# Editing a nanobody against a DUF7661 domain-containing protein

The target was a DUF7661 domain-containing protein from Gammaproteobacteria.

Target sequence: MKPKAAVQRFYYDVFGSTMRADRVSGQWQLFRVSAEGKSSRVGDISIPDDMQEVELITFLDDMFHEYASPTNNRVKKRR

Starting nanobody, numbered sequentially rather than by an antibody scheme: EVQLVESGGGLVQAGGSLRLSCVASGIDLSKDRMAWYRQPPGNERDWVATIRGKMYRLADSVKGRFTVSRDNAKNTLYLQMNSLEPEDTATYYCWDNEGDIWGQGTLVTVSS

Predicted structure:
């Protein structure tokens, strides 16, 4: 019986919205996370497979920058 | 001098397709964050798409119908628009984030 691969999950505050990036089998998957804890897949975005975890904050800032406002002007890592 | 020049707009029937081009001069687009915005008549500019390198994102309103791409050899950004709807009628602008430079815009009119 093979052990299941560990799923690495990283949470971000993306200009006021909570998003979760999952590292699964050498790929990144991105999810919006509601206040109730429900996740929905973000499927209209390209994420390079070789992107490192430390690069995610800049990537999210770039790709979602249209959400920026004077009061929410950057992406923050949660925890 | 740095310039962005959009072209490819015009009148098209609903369900049709257009490809917009944004040709840059005076800068190299290959590493810049570039975007397409559109301004419907009488409304504010709305974000349509962002591209940097191999990374891109599209607005939900155009998902599955539009694609964004870049040809580095021609220093040109593209917006392919398929399955056009009257609600897509707008002046389309390209934007270079690093220089905060906008093109003059190209008008797209989609008739029903």
């Amino acid at each position: 019986m093979k052990p299941k691969a560990a799923v690495q999950r990283f949470y971000y505050d993306v200009f006021g919205s909570t998003m979760r990036a999952d590292r699964v089998s050498g790929q990144w998957q991105l999810f919006r996370v509601s206040a109730e804890g429900k996740s929905s897949r973000v499927g209209d975005i390209s994420i390079p497979d070789d992107m490192q975890e430390v690069e995610l904050i800049t990537f999210l800032d770039d790709m979602f920058h249209e959400y920026a406002s004077p009061t929410n002007n950057r992406v923050k890592k949660r925890r | 001098e740095v310039q962005l020049v959009e072209s490819g707009g015009g009148l098209v029937q609903a369900g049709g397709s257009l490809r917009l081009s944004c040709v840059a001069s005076g800068i190299d687009l290959s590493k810049d964050r570039m975007a397409w915005y559109r301004q419907p008549p009488g409304n504010e500019r709305d974000w349509v798409a962002t591209i940097r390198g191999k990374m891109y994102r599209l607005a939900d309103s155009v998902k599955g119908r539009f694609t964004v791409s870049r040809d580095n050899a021609k220093n040109t950004l593209y917006l392919q628009m398929n399955s056009l709807e009257p609600e897509d009628t707008a002046t389309y602008y390209c934007w270079d984030n690093e220089g905060d430079i906008w093109g003059q815009g190209t008008l797209v009119t989609v008739s029903s």

All structures here were computed, and each effect on binding came from a calculated interface score rather than an experiment.

## M55V

The starting design served as the first template, and the edit put valine in place of its M55, a CDR2 residue nestled against the target's P48, F59 and M63. Predicted affinity was far lower. The model could no longer place the nanobody reliably. Valine is short and branches near the backbone, so it probably could not reach into this hydrophobic patch as the flexible methionine had.

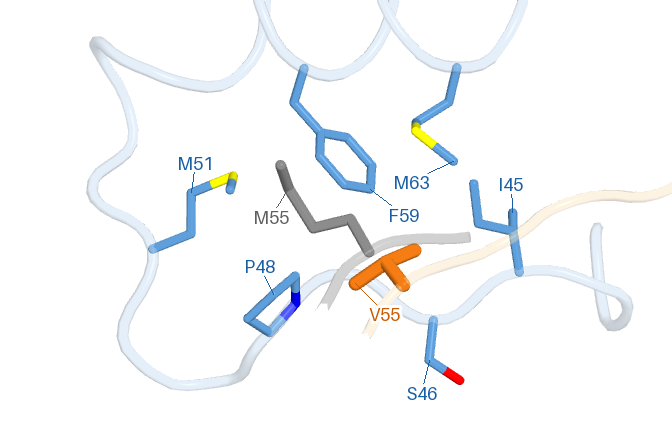
M55V near target P48, F59 and M63, with the old side chain gray, the new one orange and target residues blue. These views use one predicted model apiece and draw its polar contacts as dashes; some don't hold up in repeat predictions, and the text doesn't count them.

## Y56W

Next door, the binder's Y56 lay against target S46 and made backbone hydrogen bonds to it. With tryptophan there, the variant ranked better and became the template. W56 kept those interactions, added a hydrogen bond to S46 and spread onto target D44 and I45. The larger ring seems to have helped by covering more of this loop.

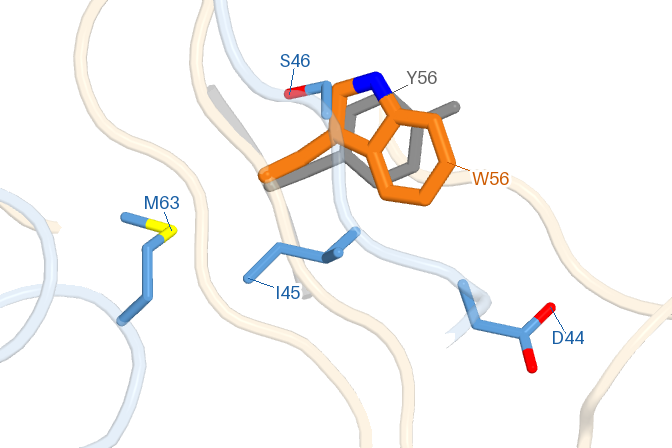
Y56W beside target D44, I45 and S46.

## R33Y

In CDR1, tyrosine replaced R33, which rested on the target's helical D62 and H65 and formed a salt bridge with D62. This edit was predicted to diminish binding sharply. Y33 still touched both residues and hydrogen-bonded to the D62 backbone, while binder T50 gained contact with target M63. Those additions apparently did not make up for trading a flexible, charged side chain for a rigid ring.

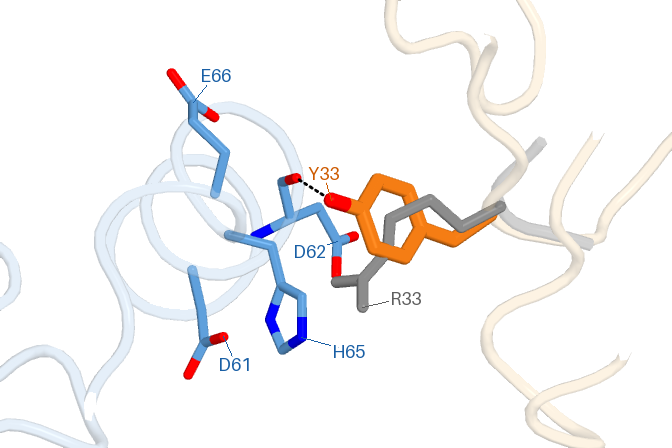
R33Y with target D62 and H65.

## R52N

The binder's R52, in CDR2, also leaned on target D62 and paired with its charge. Changing it to asparagine gave a variant that was inferior by the score. N52 made a hydrogen bond to D62, but this neutral contact was probably a poor substitute for the salt bridge and packing.

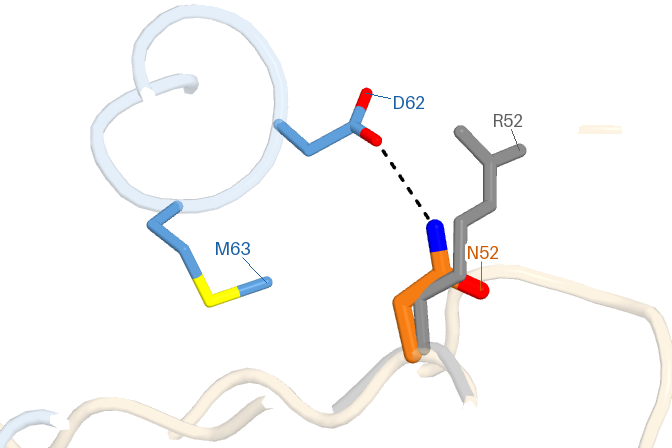
R52N next to target D62 and M63.

## R33E

This edit reversed the charge of binder R33, the neighbour of target H65 and salt-bridge partner of D62. By the model, the variant was far less likely to bind. No dependable complex emerged, plausibly because the new carboxylate would have been repelled by D62.

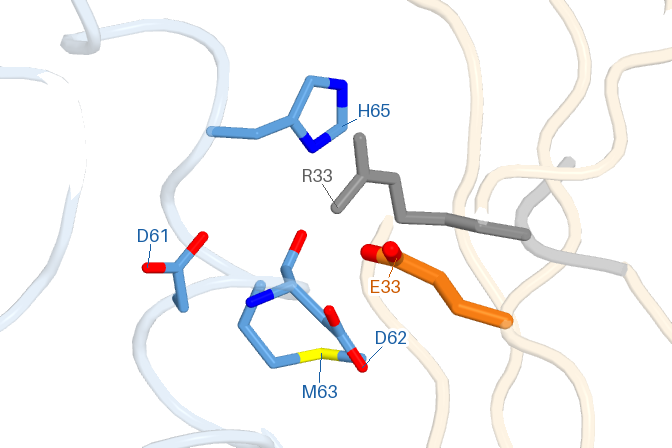
R33E facing target D61, D62 and H65.

## R57H

Histidine replaced R57 in CDR2. The arginine lay across target I45, M63 and F64, hydrogen-bonded to the M63 backbone and formed a salt bridge with E66. The variant ranked far worse. H57 retained the packing and hydrogen bond and also touched target D44, while binder R33 gained a hydrogen bond to the backbone of target D62. The E66 salt bridge was missing, which made it the likeliest cause.

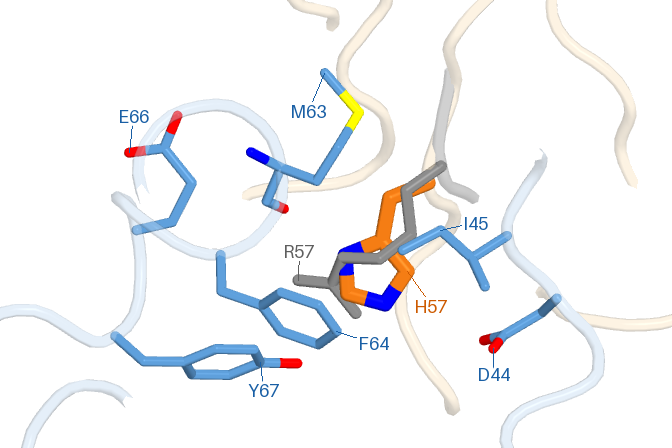
R57H among target D44, I45, M63, F64 and E66.

## R57Y

Tyrosine was then tried in place of binder R57, with its hydrophobic contacts and its link to target E66. Predicted affinity fell steeply, and the model found no trustworthy binding arrangement. A tyrosine cannot supply the positive charge, and its ring may also have fitted badly in a space occupied by a slender chain.

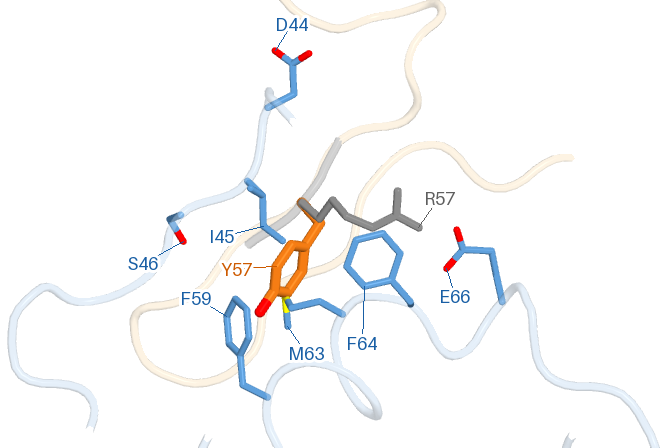
R57Y laid onto the earlier design's pose, near target I45, M63, F64 and E66.

## W56T

The template's W56, which covered target D44, I45 and S46, was changed to threonine. The result was far inferior by the score, with the nanobody's position left uncertain. Threonine has the same backbone groups to offer, so the outcome suggested that the pairing with S46 needed support from the side chain.

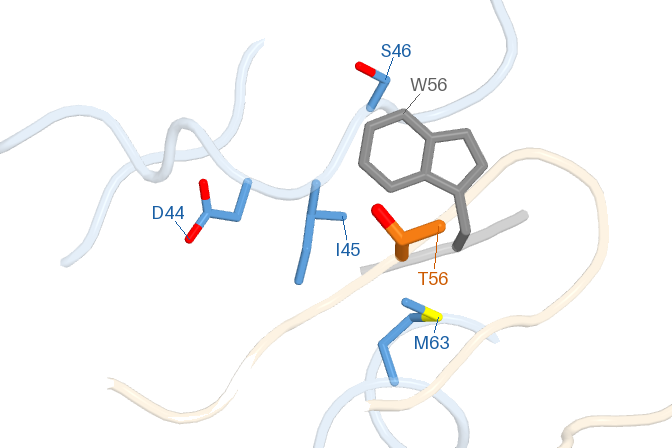
W56T alongside target D44, I45 and S46.

## W56F

Phenylalanine put a smaller aromatic ring where binder W56 had spanned the same target loop. This variant ranked much worse. F56 kept the backbone hydrogen bonds and packing at target S46, but lost the additional hydrogen bond and the contacts with D44 and I45. Binder D60 also no longer sat close to the like-charged target D44, but any relief was apparently outweighed by the reduced coverage.

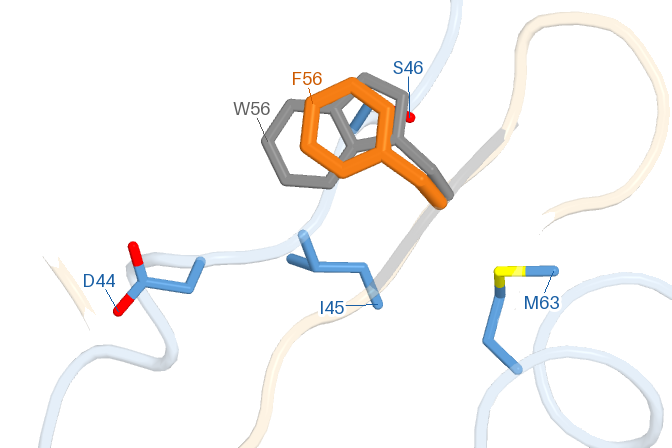
W56F by the target loop residues D44, I45 and S46.

## R52T

Threonine replaced binder R52, one of the two arginines paired with target D62. The edit was predicted to diminish binding. T52 touched target D62 and M63 but formed no salt bridge. Together with R52N, this suggested that neither a neutral hydrogen bond nor extra packing could replace the charge here.

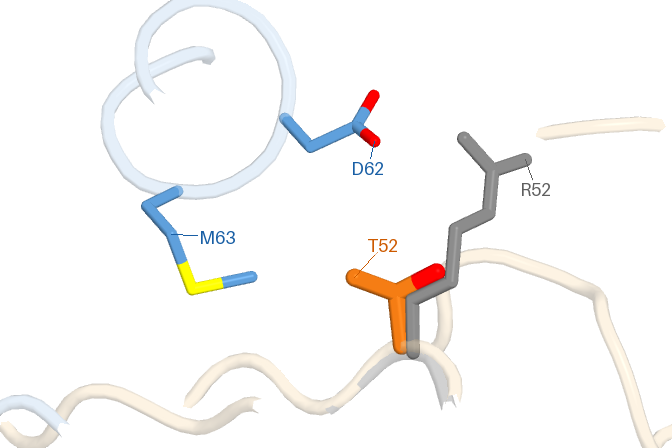
R52T with target D62 and M63.

## R33G

Glycine removed the side chain of binder R33, which had contacted target D62 and H65. Predicted affinity was lower. The nanobody shifted, and the G33 backbone hydrogen-bonded to D62. Binder T50 gained contact with target M63, and binder R52 with F59 and M63. Meanwhile, binder K54 lost its hydrogen bond to target S46, and W56 came away from target D44 and I45. The shift seems to have gained less at the helix than it gave up at the loop.

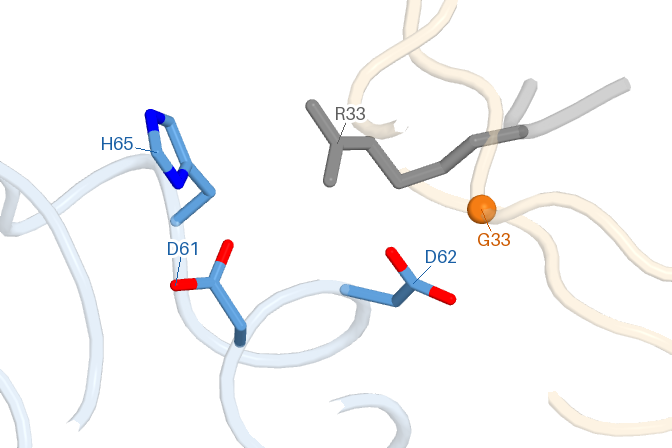
R33G near target D61, D62 and H65.

## R33L

Leucine was the next substitute for binder R33, which sat against target H65 and formed a salt bridge with D62. The variant was superior by the score and became the template, now carrying R33L/Y56W. L33 kept contact with both residues despite losing the salt bridge, and binder W95 in CDR3 now met H65. A compact aliphatic side chain may have preserved the packing while leaving room for W95. The charge was thus dispensable, so tyrosine's earlier problem was more likely its shape.

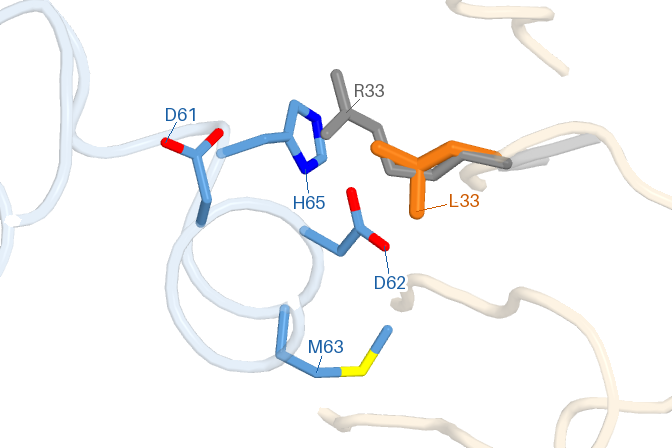
R33L beside target D62, M63 and H65.

## R57A

On the new template, alanine replaced binder R57, which still reached target I45, M63, F64 and E66. The model judged this variant much less likely to bind and gave no reliable pose. A methyl group presumably provided too little hydrophobic contact, and it could not pair with E66.

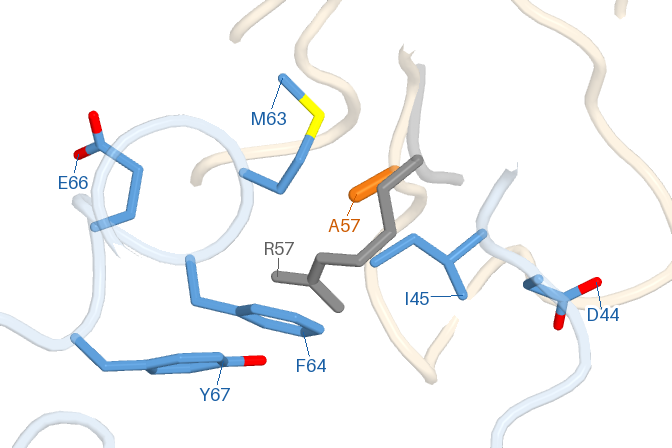
R57A amid target I45, M63, F64 and E66.

## R57W

Tryptophan was tried at the same binder position, where arginine bridged the target's hydrophobic patch and E66. It ranked far worse, and the predicted complex was too uncertain to interpret. Hydrophobic bulk apparently could not stand in for arginine's shape and charge.

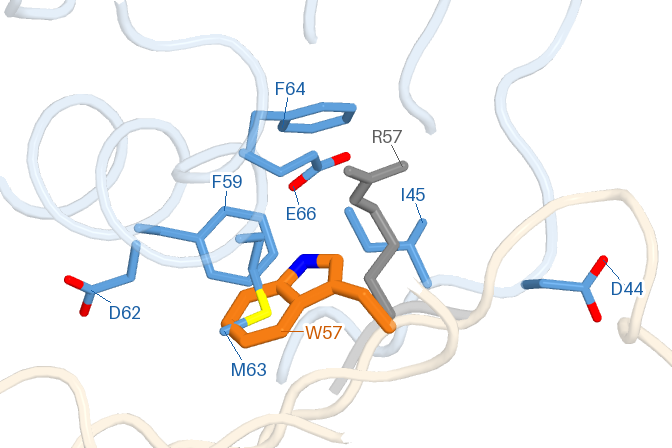
R57W superimposed on the earlier design's pose, with target I45, M63, F64 and E66.

## L58R

Arginine replaced L58 in CDR2, whose backbone hydrogen-bonded to that of target D44. Predicted affinity was essentially unchanged, and the template kept leucine. R58 preserved the backbone bond and added both packing and a salt bridge with D44. The contacts alone did not explain the lack of gain, though the cost of desolvating and ordering an arginine may have cancelled the attraction.

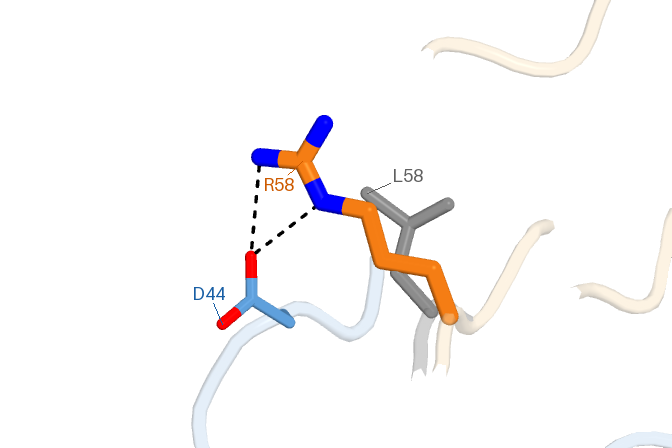
L58R next to target D44.

## R57I

Isoleucine offered an aliphatic alternative to binder R57, which combined packing on target I45, M63 and F64 with polar bonds to M63 and E66. The edit was predicted to diminish binding greatly. I57 kept the packing but made neither polar interaction. Target D44 gained contact with binder L58 and a hydrogen bond from the backbone of binder G64. These apparently could not compensate for the loss of arginine's charged tip.

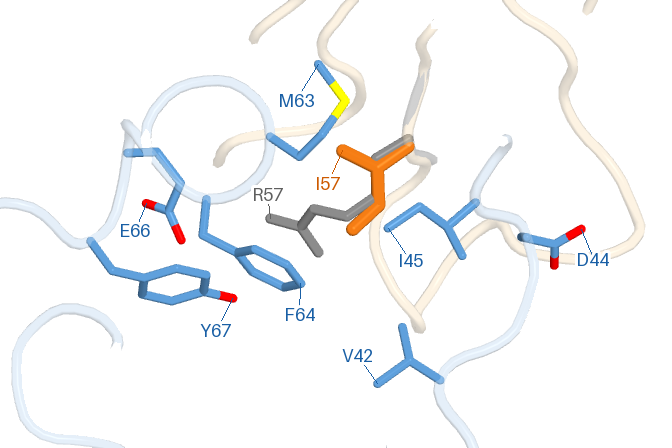
R57I surrounded by target D44, I45, M63, F64 and E66.

## K54S

The binder's K54, in CDR2, used its backbone to hydrogen-bond to target S46. With serine there, the variant ranked about the same and was not carried forward. S54 made the same bond, which suggested that the side chain mattered little.

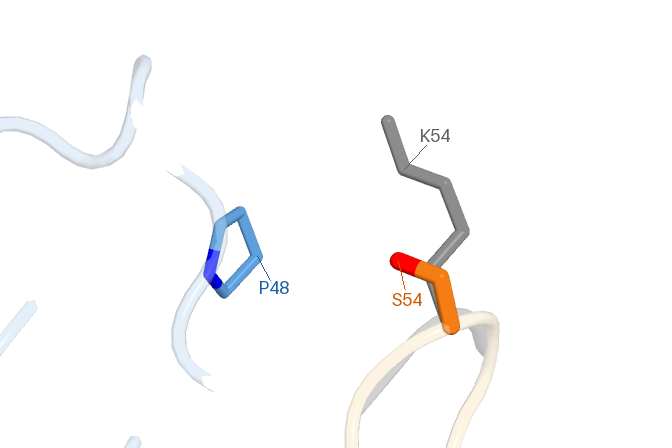
K54S near target P48.

## W56H

Histidine replaced binder W56 where it lay along target D44, I45 and S46. By the score, the variant was far inferior. H56 only grazed target I45 and M63, and the backbone bonds from binder K54 to target S46 and from binder L58 to target D44 also disappeared. The small polar ring probably failed to hold this stretch of CDR2 against the loop.

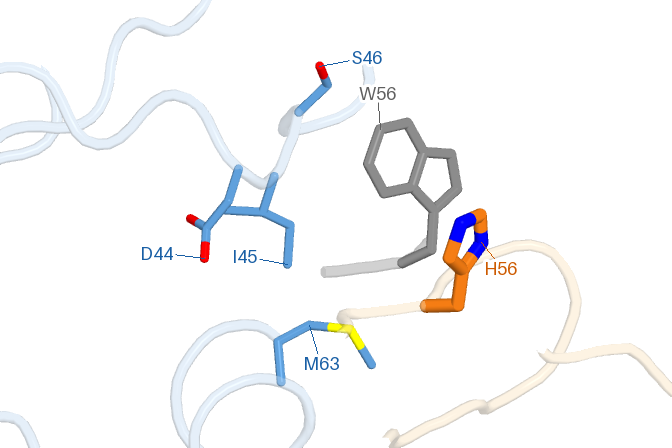
W56H with target D44, I45, S46 and M63.

## R57H on the R33L/Y56W template

Histidine again replaced binder R57, the partner of target E66 and the nearby hydrophobic patch, this time with L33 present. Predicted affinity was once more far lower. H57 kept the contacts with target I45, M63 and F64 and the hydrogen bond to the M63 backbone. On both templates, then, the evidence pointed to the lost E66 salt bridge.

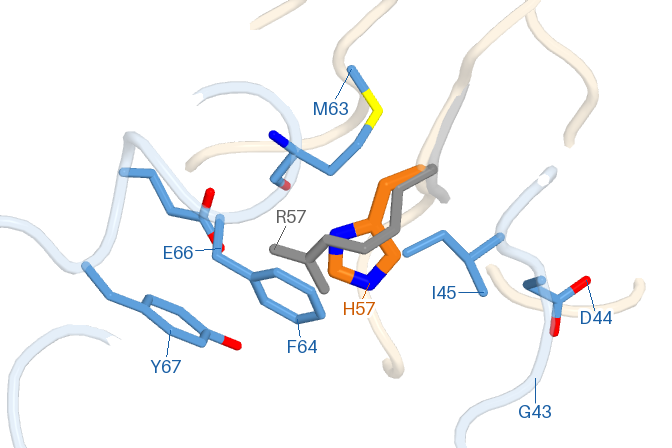
R57H near target I45, M63, F64 and E66.

## The final design and what this target wants

The best design was R33L/Y56W, which ranked far better than the starting nanobody and had a confidently predicted interface.

Final sequence: EVQLVESGGGLVQAGGSLRLSCVASGIDLSKDLMAWYRQPPGNERDWVATIRGKMWRLADSVKGRFTVSRDNAKNTLYLQMNSLEPEDTATYYCWDNEGDIWGQGTLVTVSS

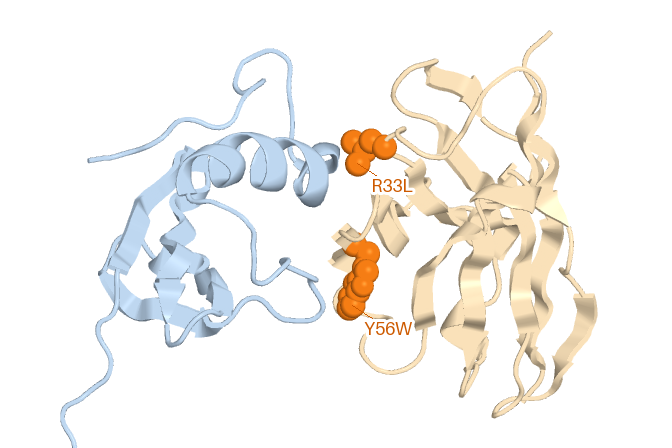
The whole final complex, with the target pale blue, the binder pale orange and the side chains changed by R33L/Y56W as orange spheres.

The predictions favored an interface carried mainly by CDR2. Along the target's D44 to S46 loop, they favored backbone hydrogen bonds from binder positions 54, 56 and 58, supported by a broad tryptophan ring at 56. The edits tried at 54 and 58 made little difference.

Against the target's helical surface, the model preferred arginine at binder position 57, where it could cover I45, M63 and F64 while pairing with E66, and another arginine at 52 for target D62. It favored flexible, hydrophobic methionine at 55 for target P48, F59 and M63, although only valine was compared. At binder position 33, medium-sized, nonpolar leucine did best, sharing target H65 with binder W95.

The predictions argued against replacing binder R57, shrinking the side chains at 55 or 56, putting short neutral residues at 52, or using glutamate, tyrosine or glycine at 33. Salt bridges had to be judged by location: those from binder positions 57 and 52 appeared important, the one from 33 could be traded for packing, and a new one from 58 brought no predicted gain.